# Nanobody variants against archaeal ribosomal protein uS9

A methionine sits on a helix at the centre of this site, with nonpolar nanobody side chains gathered around it and charged target residues to either side. It belongs to the target, the archaeal small ribosomal subunit protein uS9. All structures and binding effects described here are computed, and none has been measured.

Target sequence: MVIETSGARKTAVARATIREGKGRIRINGVPIEIYQPELAKLKMMEPVMLAGDKISKIDISVNMRGGGVIGQAEAARTAISRALVDFFKDQDLEKTFKEYDRALLVNDVRKKLPKKPGGTGARKKKQKSYR

Starting nanobody (VHH): EVQLVESGGGLVQPGRSLTLSCAASGFTVSDYMMGWYRQAPGKQRELVAAINGKVIILADSVKGRFTISRDNAKNSIYLQMNSLRPEDTALYYCARTKRLSSVNDADVWGQGTQVTVSS

In silico complex, binder last:
């Protein structure tokens, strides 16, 4: 079974594909273990570390585009977290992710609110998540 | 009471090895993500290594030289430090890790054990 998920942070977009495998995780074709810079690697590794031994049973491929390096890592972090929860259908894992950092499962979309025509100051009636 | 107690620090020459130990009480280390952190004088605390289950991460600066391990029977984690360099000089902390990123923190910290690498 192959499952596809996504994540976004500002203008950065990530798509994760997860399937049964041997624990191989690649980011834009690069193994996550050697991905640079280190901060980006650490952010993307967070859901991997939390999943623990489950990682040995799957492979993940992430394609990212847009935004800056850290925004891409946060988008990828969300896509990976969603892929792990959806693949394993594991409520305990989902709870662990929520307790760790809600952003693992939910995009940060605060900066994507459209401008309201004609009004002054009020921009809360609509929120837009990437995709 | 939840505690982490580090040991094994000391003064060593460059190129030598040390093993740091961290004994936990009040909780089971295998249920949590555990980590080693270090803080050199005048520097911010940084992640050295973390472990959860079979998944390990090592900071780029220590890959190939340091190893993290866990002994569930002794409720302890260890940091094996080989090929030590003067830049490894720091106060080393064991922690029950909360976050890994640059705003990383922990909910339980040990008091730290000093490692000094000097010729």
């Amino acid at each position: 079974m192959v499952i596809e998920t996504s994540g976004a942070r500002k203008t950065a977009v990530a798509r994760a594909t997860i399937r049964e495998g041997k624990g191989r995780i690649r980011i834009n074709g690069v193994p996550i273990e050697i991905y640079q810079p280190e901060l980006a690697k650490l952010k993307m590794m967070e859901p991997v570390m939390l999943a623990g031994d489950k990682i040995s049973k799957i492979d993940i491929s992430v394609n990212m585009r847009g935004g800056g390096v850290i925004g891409q890592a946060e988008a990828a972090r969300t896509a990976i977290s969603r892929a792990l929860v959806d693949f394993f259908k594991d409520q305990d894992l989902e709870k662990t992710f929520k307790e760790y950092d809600r952003a693992l499962l939910v995009n940060d979309v605060r900066k994507k609110l459209p401008k309201k025509p004609g009004g002054t100051g009020a921009r809360k009636k609509k929120q837009k998540s990437y995709r | 009471e939840v505690q982490l107690v580090e040991s094994g620090g000391g003064l060593v020459q460059p190129g030598r090895s040390l093993t740091l130990s961290c004994a936990a009480s009040g909780f089971t280390v295998s249920d949590y993500m555990m980590g080693w952190y270090r803080q050199a004088p005048g520097k911010q605390r940084e992640l050295v290594a973390a472990i959860n289950g079979k998944v390990i991460i090592l900071a780029d600066s220590v890959k190939g030289r340091f190893t993290i391990s866990r002994d569930n029977a002794k409720n302890s984690i260890y940091l094996q430090m080989n090929s030590l360099r003067p830049e490894d000089t720091a106060l080393y902390y064991c922690a029950r890790t909360k976050r890994l990123s640059s705003v990383n923190d922990a909910d339980v910290w040990g008091q730290g054990t000093q490692v000094t690498v000097s010729s």

Residues are numbered sequentially along each chain, not by an antibody scheme. The methionine is target M49, and in the starting model binder M33 in CDR1, N52, V55 and I57 in CDR2, and L100 in CDR3 all lie against it. To one side, CDR3 meets target K43, E46, Y100 and D101. To the other, binder framework residues D60 and K63 meet the target stretch from E33 to K41. Each design is made from the running best and compared with it.

## V55→F and L100→Y

With V55→F in CDR2 and L100→Y in CDR3, the nanobody is predicted to bind far worse than the start. The valine rests against target M49 and G52, while the leucine touches E46 and M49 and makes backbone hydrogen bonds to target E46 and Y100. The variant cannot be placed reliably, so there are no new contacts to read. The rings may be too bulky, but neither can be blamed alone.

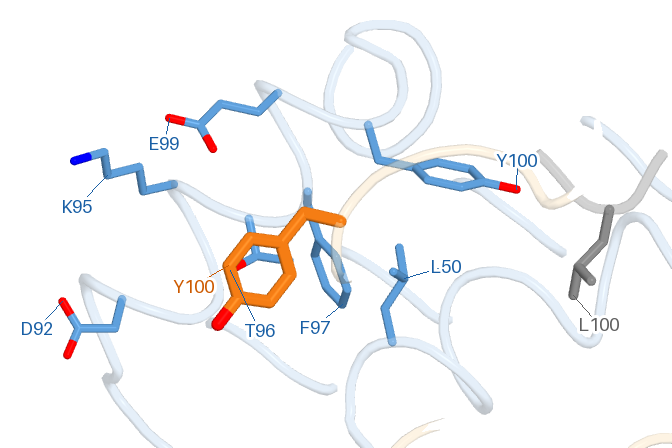
Binder L100→Y overlaid on the earlier pose, with the old side chain gray, the new one orange, and target residues including L50, F97 and Y100 blue. In every panel, a dashed line is a polar contact in that particular model; the discussion ignores those that don't recur across predictions.

## N52→K

N52→K in CDR2 ranks higher and becomes the running best. The asparagine lies against target M49 and hydrogen-bonds to its backbone. Lysine keeps the packing without the bond, and binder L100 loses its own contact with M49. These losses do not explain the gain, though a flexible aliphatic stem is a reasonable neighbour for methionine.

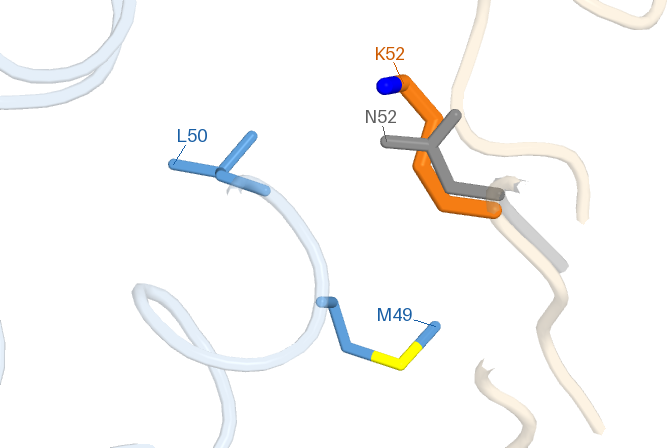
Binder N52→K beside target M49 and L50.

## K54→T

The CDR2 change K54→T scores about level with the running best and is not kept. Both residues make a backbone hydrogen bond to target D53, and threonine adds another through its hydroxyl. That bond may simply offset the loss of a positive charge near the aspartate.

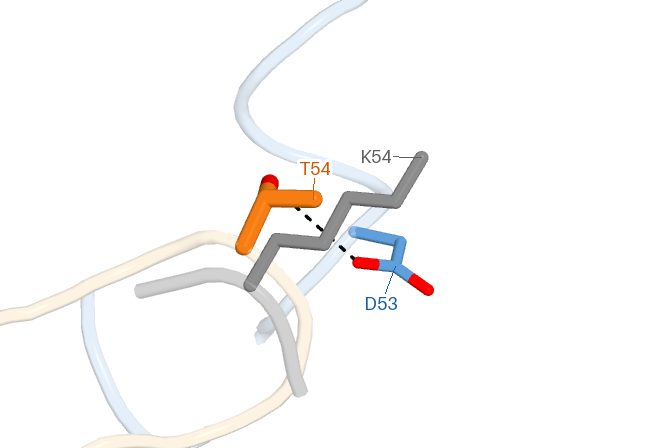
Binder K54→T beside target D53.

## A50→Y

The calculation strongly disfavors A50→Y in CDR2. Alanine only grazes target M49, and tyrosine does no more despite its size. Elsewhere, binder V55 gains contact with target V48 and binder L100 with M49, so the contacts offer no clear cause. Possibly the ring is hard to accommodate at the base of the loop.

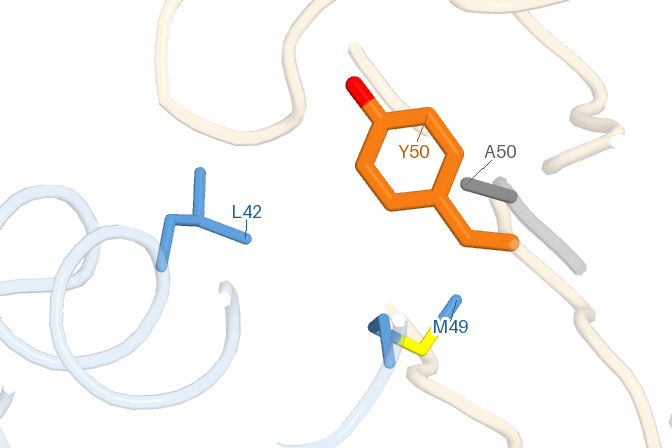
Binder A50→Y near target L42 and M49.

## I57→T

I57→T in CDR2 is predicted to bind better and is carried forward alongside K52. Isoleucine spans target L42, M45 and M49, whereas threonine touches only M49. In exchange, binder framework residue L47 now meets target L42, and binder L58 makes a backbone hydrogen bond to target K41. The smaller side chain seems to let its neighbours settle against the helix.

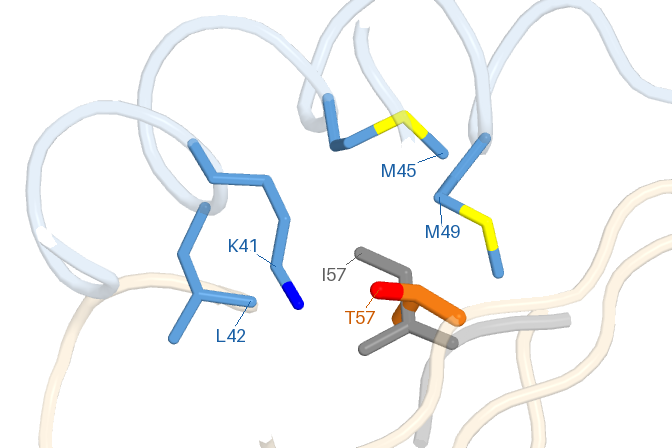
Binder I57→T with target K41, L42, M45 and M49.

## S101→D

S101→D in CDR3 scores below the running best. The serine lies against target L42 and K43 and hydrogen-bonds to target E46 through both backbone and side chain. Aspartate gains a salt bridge to K43 but gives up those bonds and puts a negative charge beside E46. The bridge apparently does not repay that cost.

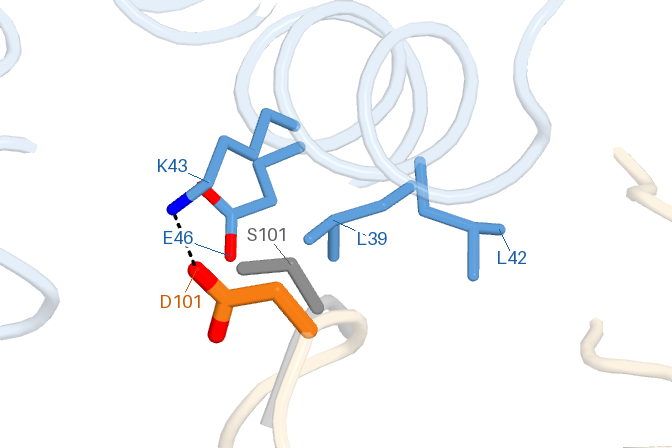
Binder S101→D among target L39, L42, K43 and E46.

## L58→E and S101→D

Combining L58→E in CDR2 with S101→D also ranks lower. Binder position 58 holds target K41 through a backbone hydrogen bond, which glutamate keeps without adding a salt bridge. The aspartate again pairs with target K43 while sitting close to E46. Binder R99 gains a salt bridge to E46, and binder L47 loses target L42. Since the aspartate is disfavored by itself, the glutamate's share is unclear.

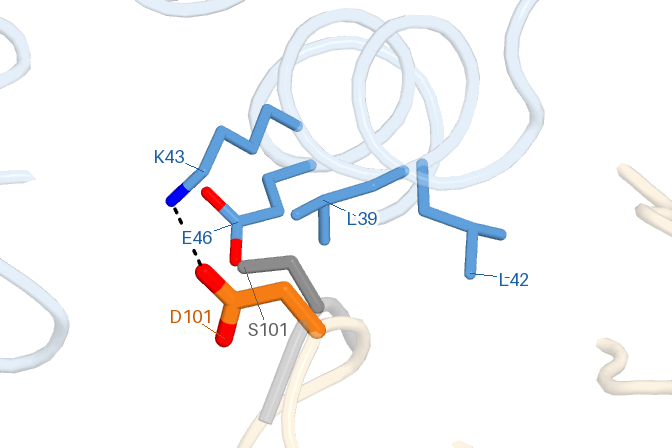
Binder S101→D in the double variant, with target L39, L42, K43 and E46.

## K52→Y

The design carrying K52→Y in CDR2 ranks far lower. Lysine lies along target M49, but with tyrosine no dependable model of the complex emerges. Both asparagine and lysine fit here, which suggests that a broad, rigid ring lacks room.

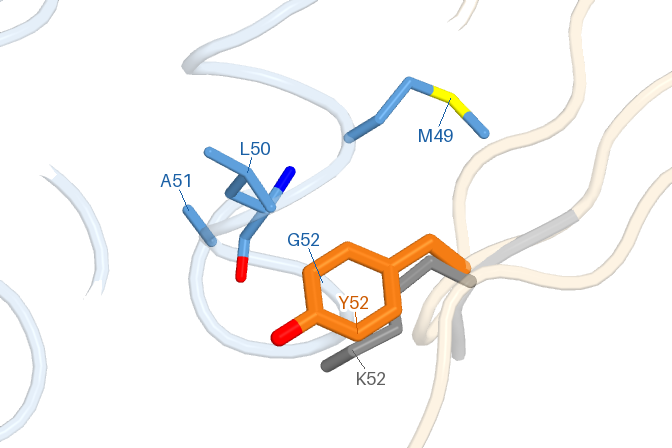
Binder K52→Y overlaid on the earlier pose, near target M49, L50, A51 and G52.

## S101→Y

With S101→Y in CDR3, predicted binding is far worse. Tyrosine reaches target L39 and lies against K43 and E46, but it makes neither of serine's hydrogen bonds to E46. A larger surface appears to be a poor substitute for satisfying that carboxylate.

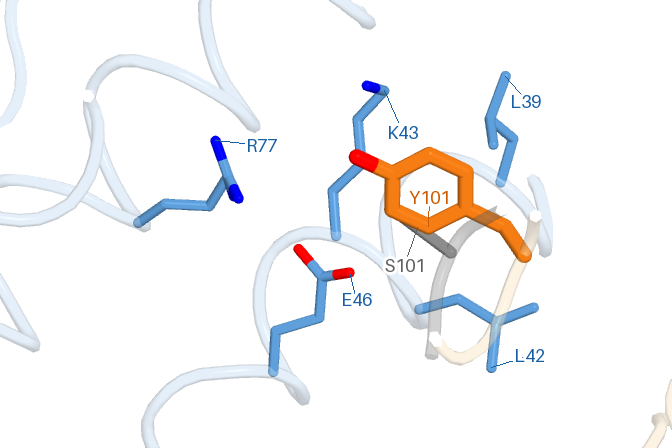
Binder S101→Y with target L39, L42, K43, E46 and R77.

## S101→K

S101→K, at the same CDR3 position, scores far below the running best. In principle lysine could replace serine's hydrogen bonds with a salt bridge to target E46, but the variant's placement is too uncertain to show one. Its length, or repulsion from target K43, may be the difficulty.

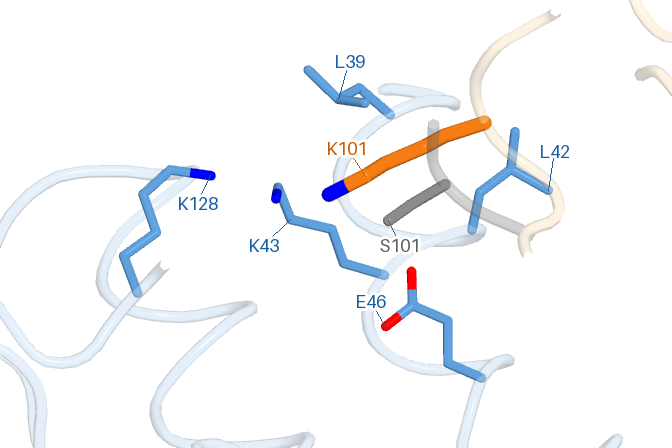
Binder S101→K with target L39, L42, K43, E46 and K128.

## G53→I

G53→I in CDR2 is heavily disfavored by the calculation. The glycine only brushes target D53. Isoleucine makes contact with target G52, while neighbouring binder K54 loses its backbone hydrogen bond to target D53. Glycine allows backbone angles that a β-branched residue resists, so the change may distort this turn.

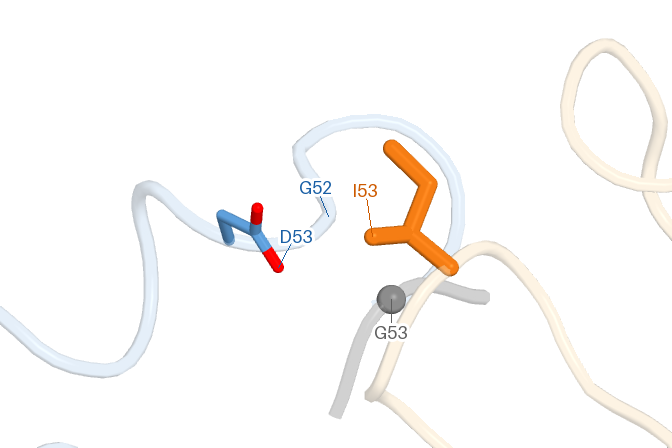
Binder G53→I opposite target G52 and D53.

## G53→N

G53→N ranks lower than the running best. Like glycine, asparagine hardly engages the target, just skimming its G52 and D53. Binder R99 is no longer close to the like charge of target R77, which should if anything help, so the contacts leave the result unexplained. A turn that prefers glycine would fit both substitutions, since asparagine adopts glycine-like angles more readily than isoleucine does.

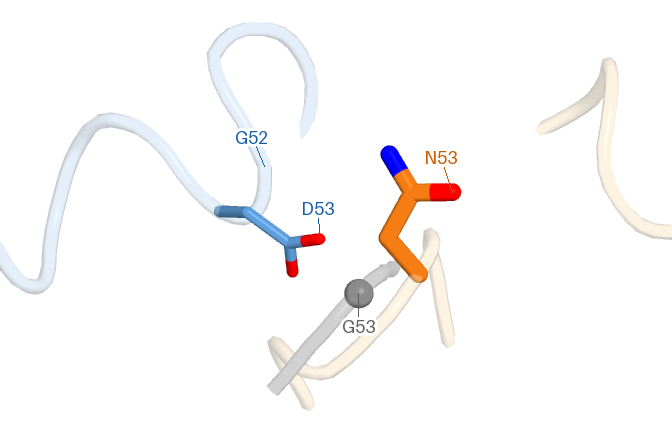
Binder G53→N opposite target G52 and D53.

## K54→T and S102→R

Together, K54→T in CDR2 and S102→R in CDR3 score above the running best, and both are kept. Threonine again adds a hydrogen bond to target D53. Neither serine nor arginine at binder position 102 makes a lasting target contact, but the rest of CDR3 gains some: K98 forms a backbone hydrogen bond to target Y100, R99 a salt bridge to target E46, and L100 a backbone hydrogen bond to that same glutamate.

K54→T alone makes little difference in an earlier background, so the arginine may be helping indirectly by shaping the loop. It is not tested alone, however, and the gain may need both changes.

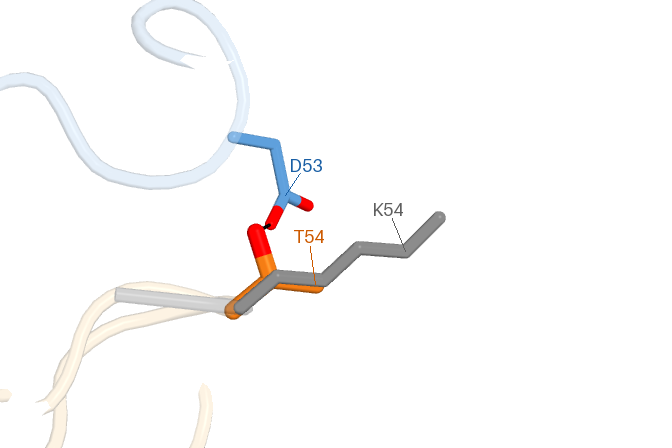
Binder K54→T in the double variant, beside target D53.

## S101→I

The nanobody with S101→I in CDR3 is predicted to bind worse. Isoleucine touches target L39, L42, K43 and E46 but loses serine's hydrogen bonds to E46. Also gone are the contacts of binder M33 with target L50, binder K98 with target Y100, and binder R99 with target E46. As with aspartate, tyrosine and lysine, the likely lesson is that this spot suits a small hydrogen-bond donor.

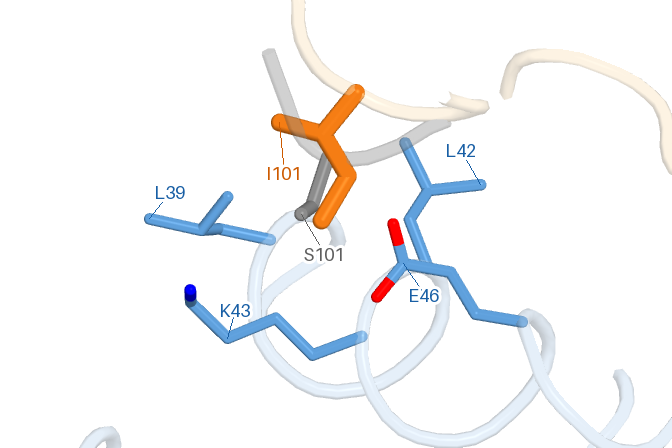
Binder S101→I among target L39, L42, K43 and E46.

## R99→E and L100→Y

The CDR3 pair R99→E and L100→Y ranks far lower. The arginine forms salt bridges with target E46 and D101, although it lies near target R77. The leucine sits against target M45, E46 and M49. No trustworthy pose is found for the variant. Reversing a charge between two acids is plausibly costly, and so is crowding the helix with a ring, but this design cannot separate the two.

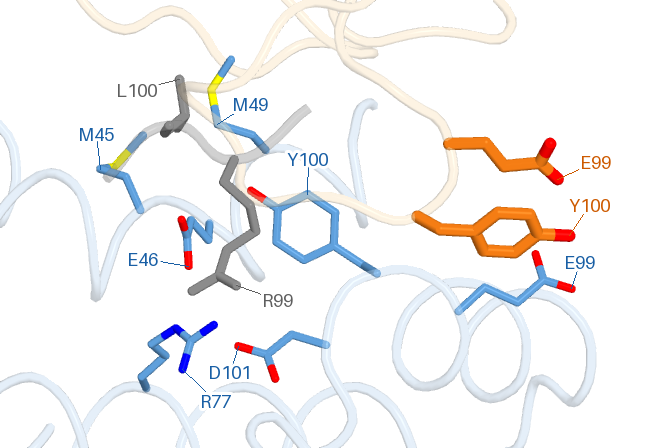
Binder R99→E and L100→Y overlaid on the earlier pose, with target residues including E46, M49, R77, Y100 and D101.

## V55→Y and I56→L

The calculation disfavors V55→Y with I56→L, both in CDR2. The valine sits in a nonpolar patch formed by target V48, M49, G52 and I55. Tyrosine keeps these contacts, adds target M45 and hydrogen-bonds to target E33. At binder position 56, either residue only skims target M45 and M49. Nothing in these contacts accounts for the drop, and either change could be responsible.

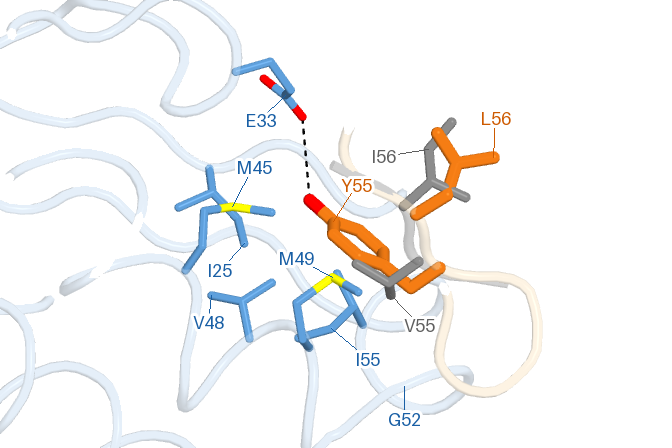
Binder V55→Y and I56→L with target residues including E33, M45, V48, M49, G52 and I55.

## A50→M

A50→M in CDR2 scores far below the running best. Methionine makes real contact with target M49, which alanine scarcely reaches, and new packing appears between binder M33 and target Y100 and between binder T54 and target D53. However, M33 leaves target L50, and binder K98 and L100 lose their backbone hydrogen bonds to target Y100 and E46, respectively. Taken with the tyrosine result, this suggests that bulk at position 50 disturbs how the surrounding loops sit.

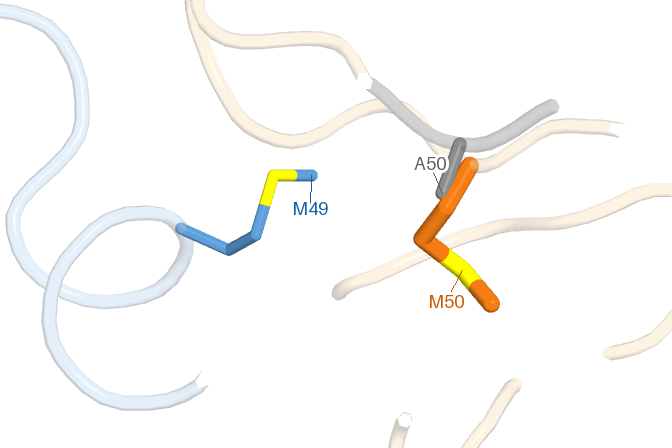
Binder A50→M beside target M49.

## The design with N52→K, K54→T, I57→T and S102→R

The best design overall carries these four changes. It is predicted to bind far better than the start, and its interface is modelled with confidence.

Final sequence: EVQLVESGGGLVQPGRSLTLSCAASGFTVSDYMMGWYRQAPGKQRELVAAIKGTVITLADSVKGRFTISRDNAKNSIYLQMNSLRPEDTALYYCARTKRLSRVNDADVWGQGTQVTVSS

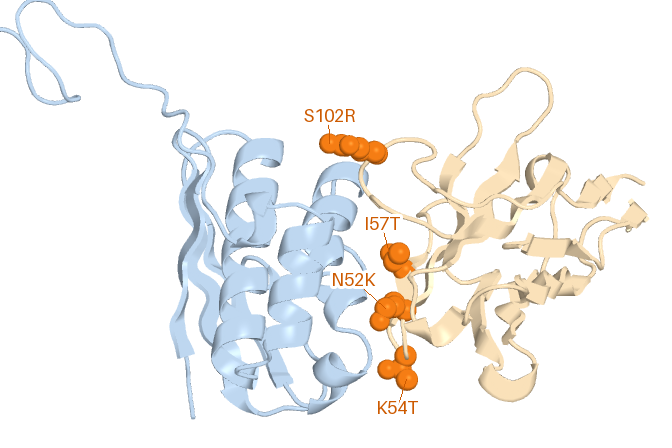
The whole final complex, with the target pale blue, the binder pale orange and the side chains that differ from the start as orange spheres.

## What this target wants from a binder

The predictions favor surrounding target M49 with modest or flexible side chains, here binder M33, K52, V55, T57 and L100. At position 57, threonine is preferred to isoleucine, apparently because it lets binder L47 and L58 reach the helix.

Polar contacts hold the edges. Target E46 is best served by serine at binder position 101, supported by the backbone of L100 and by R99, which also pairs with target D101. Binder K98 and L100 make backbone hydrogen bonds to target Y100. Binder T54 bonds to target D53 and is favored in combination with R102. Framework D60 and K63 engage target E33, Q36, E38 and K41, though no change tests their importance.

The predictions argue for keeping binder A50 small, G53 as glycine and S101 as serine, and against a ring at position 52. Aromatics at 55 or 100 and an acid at 99 are also suspect, but only on the evidence of paired changes. On this surface, added packing repeatedly ranks lower when it comes at the expense of hydrogen bonds to target E46 or D53.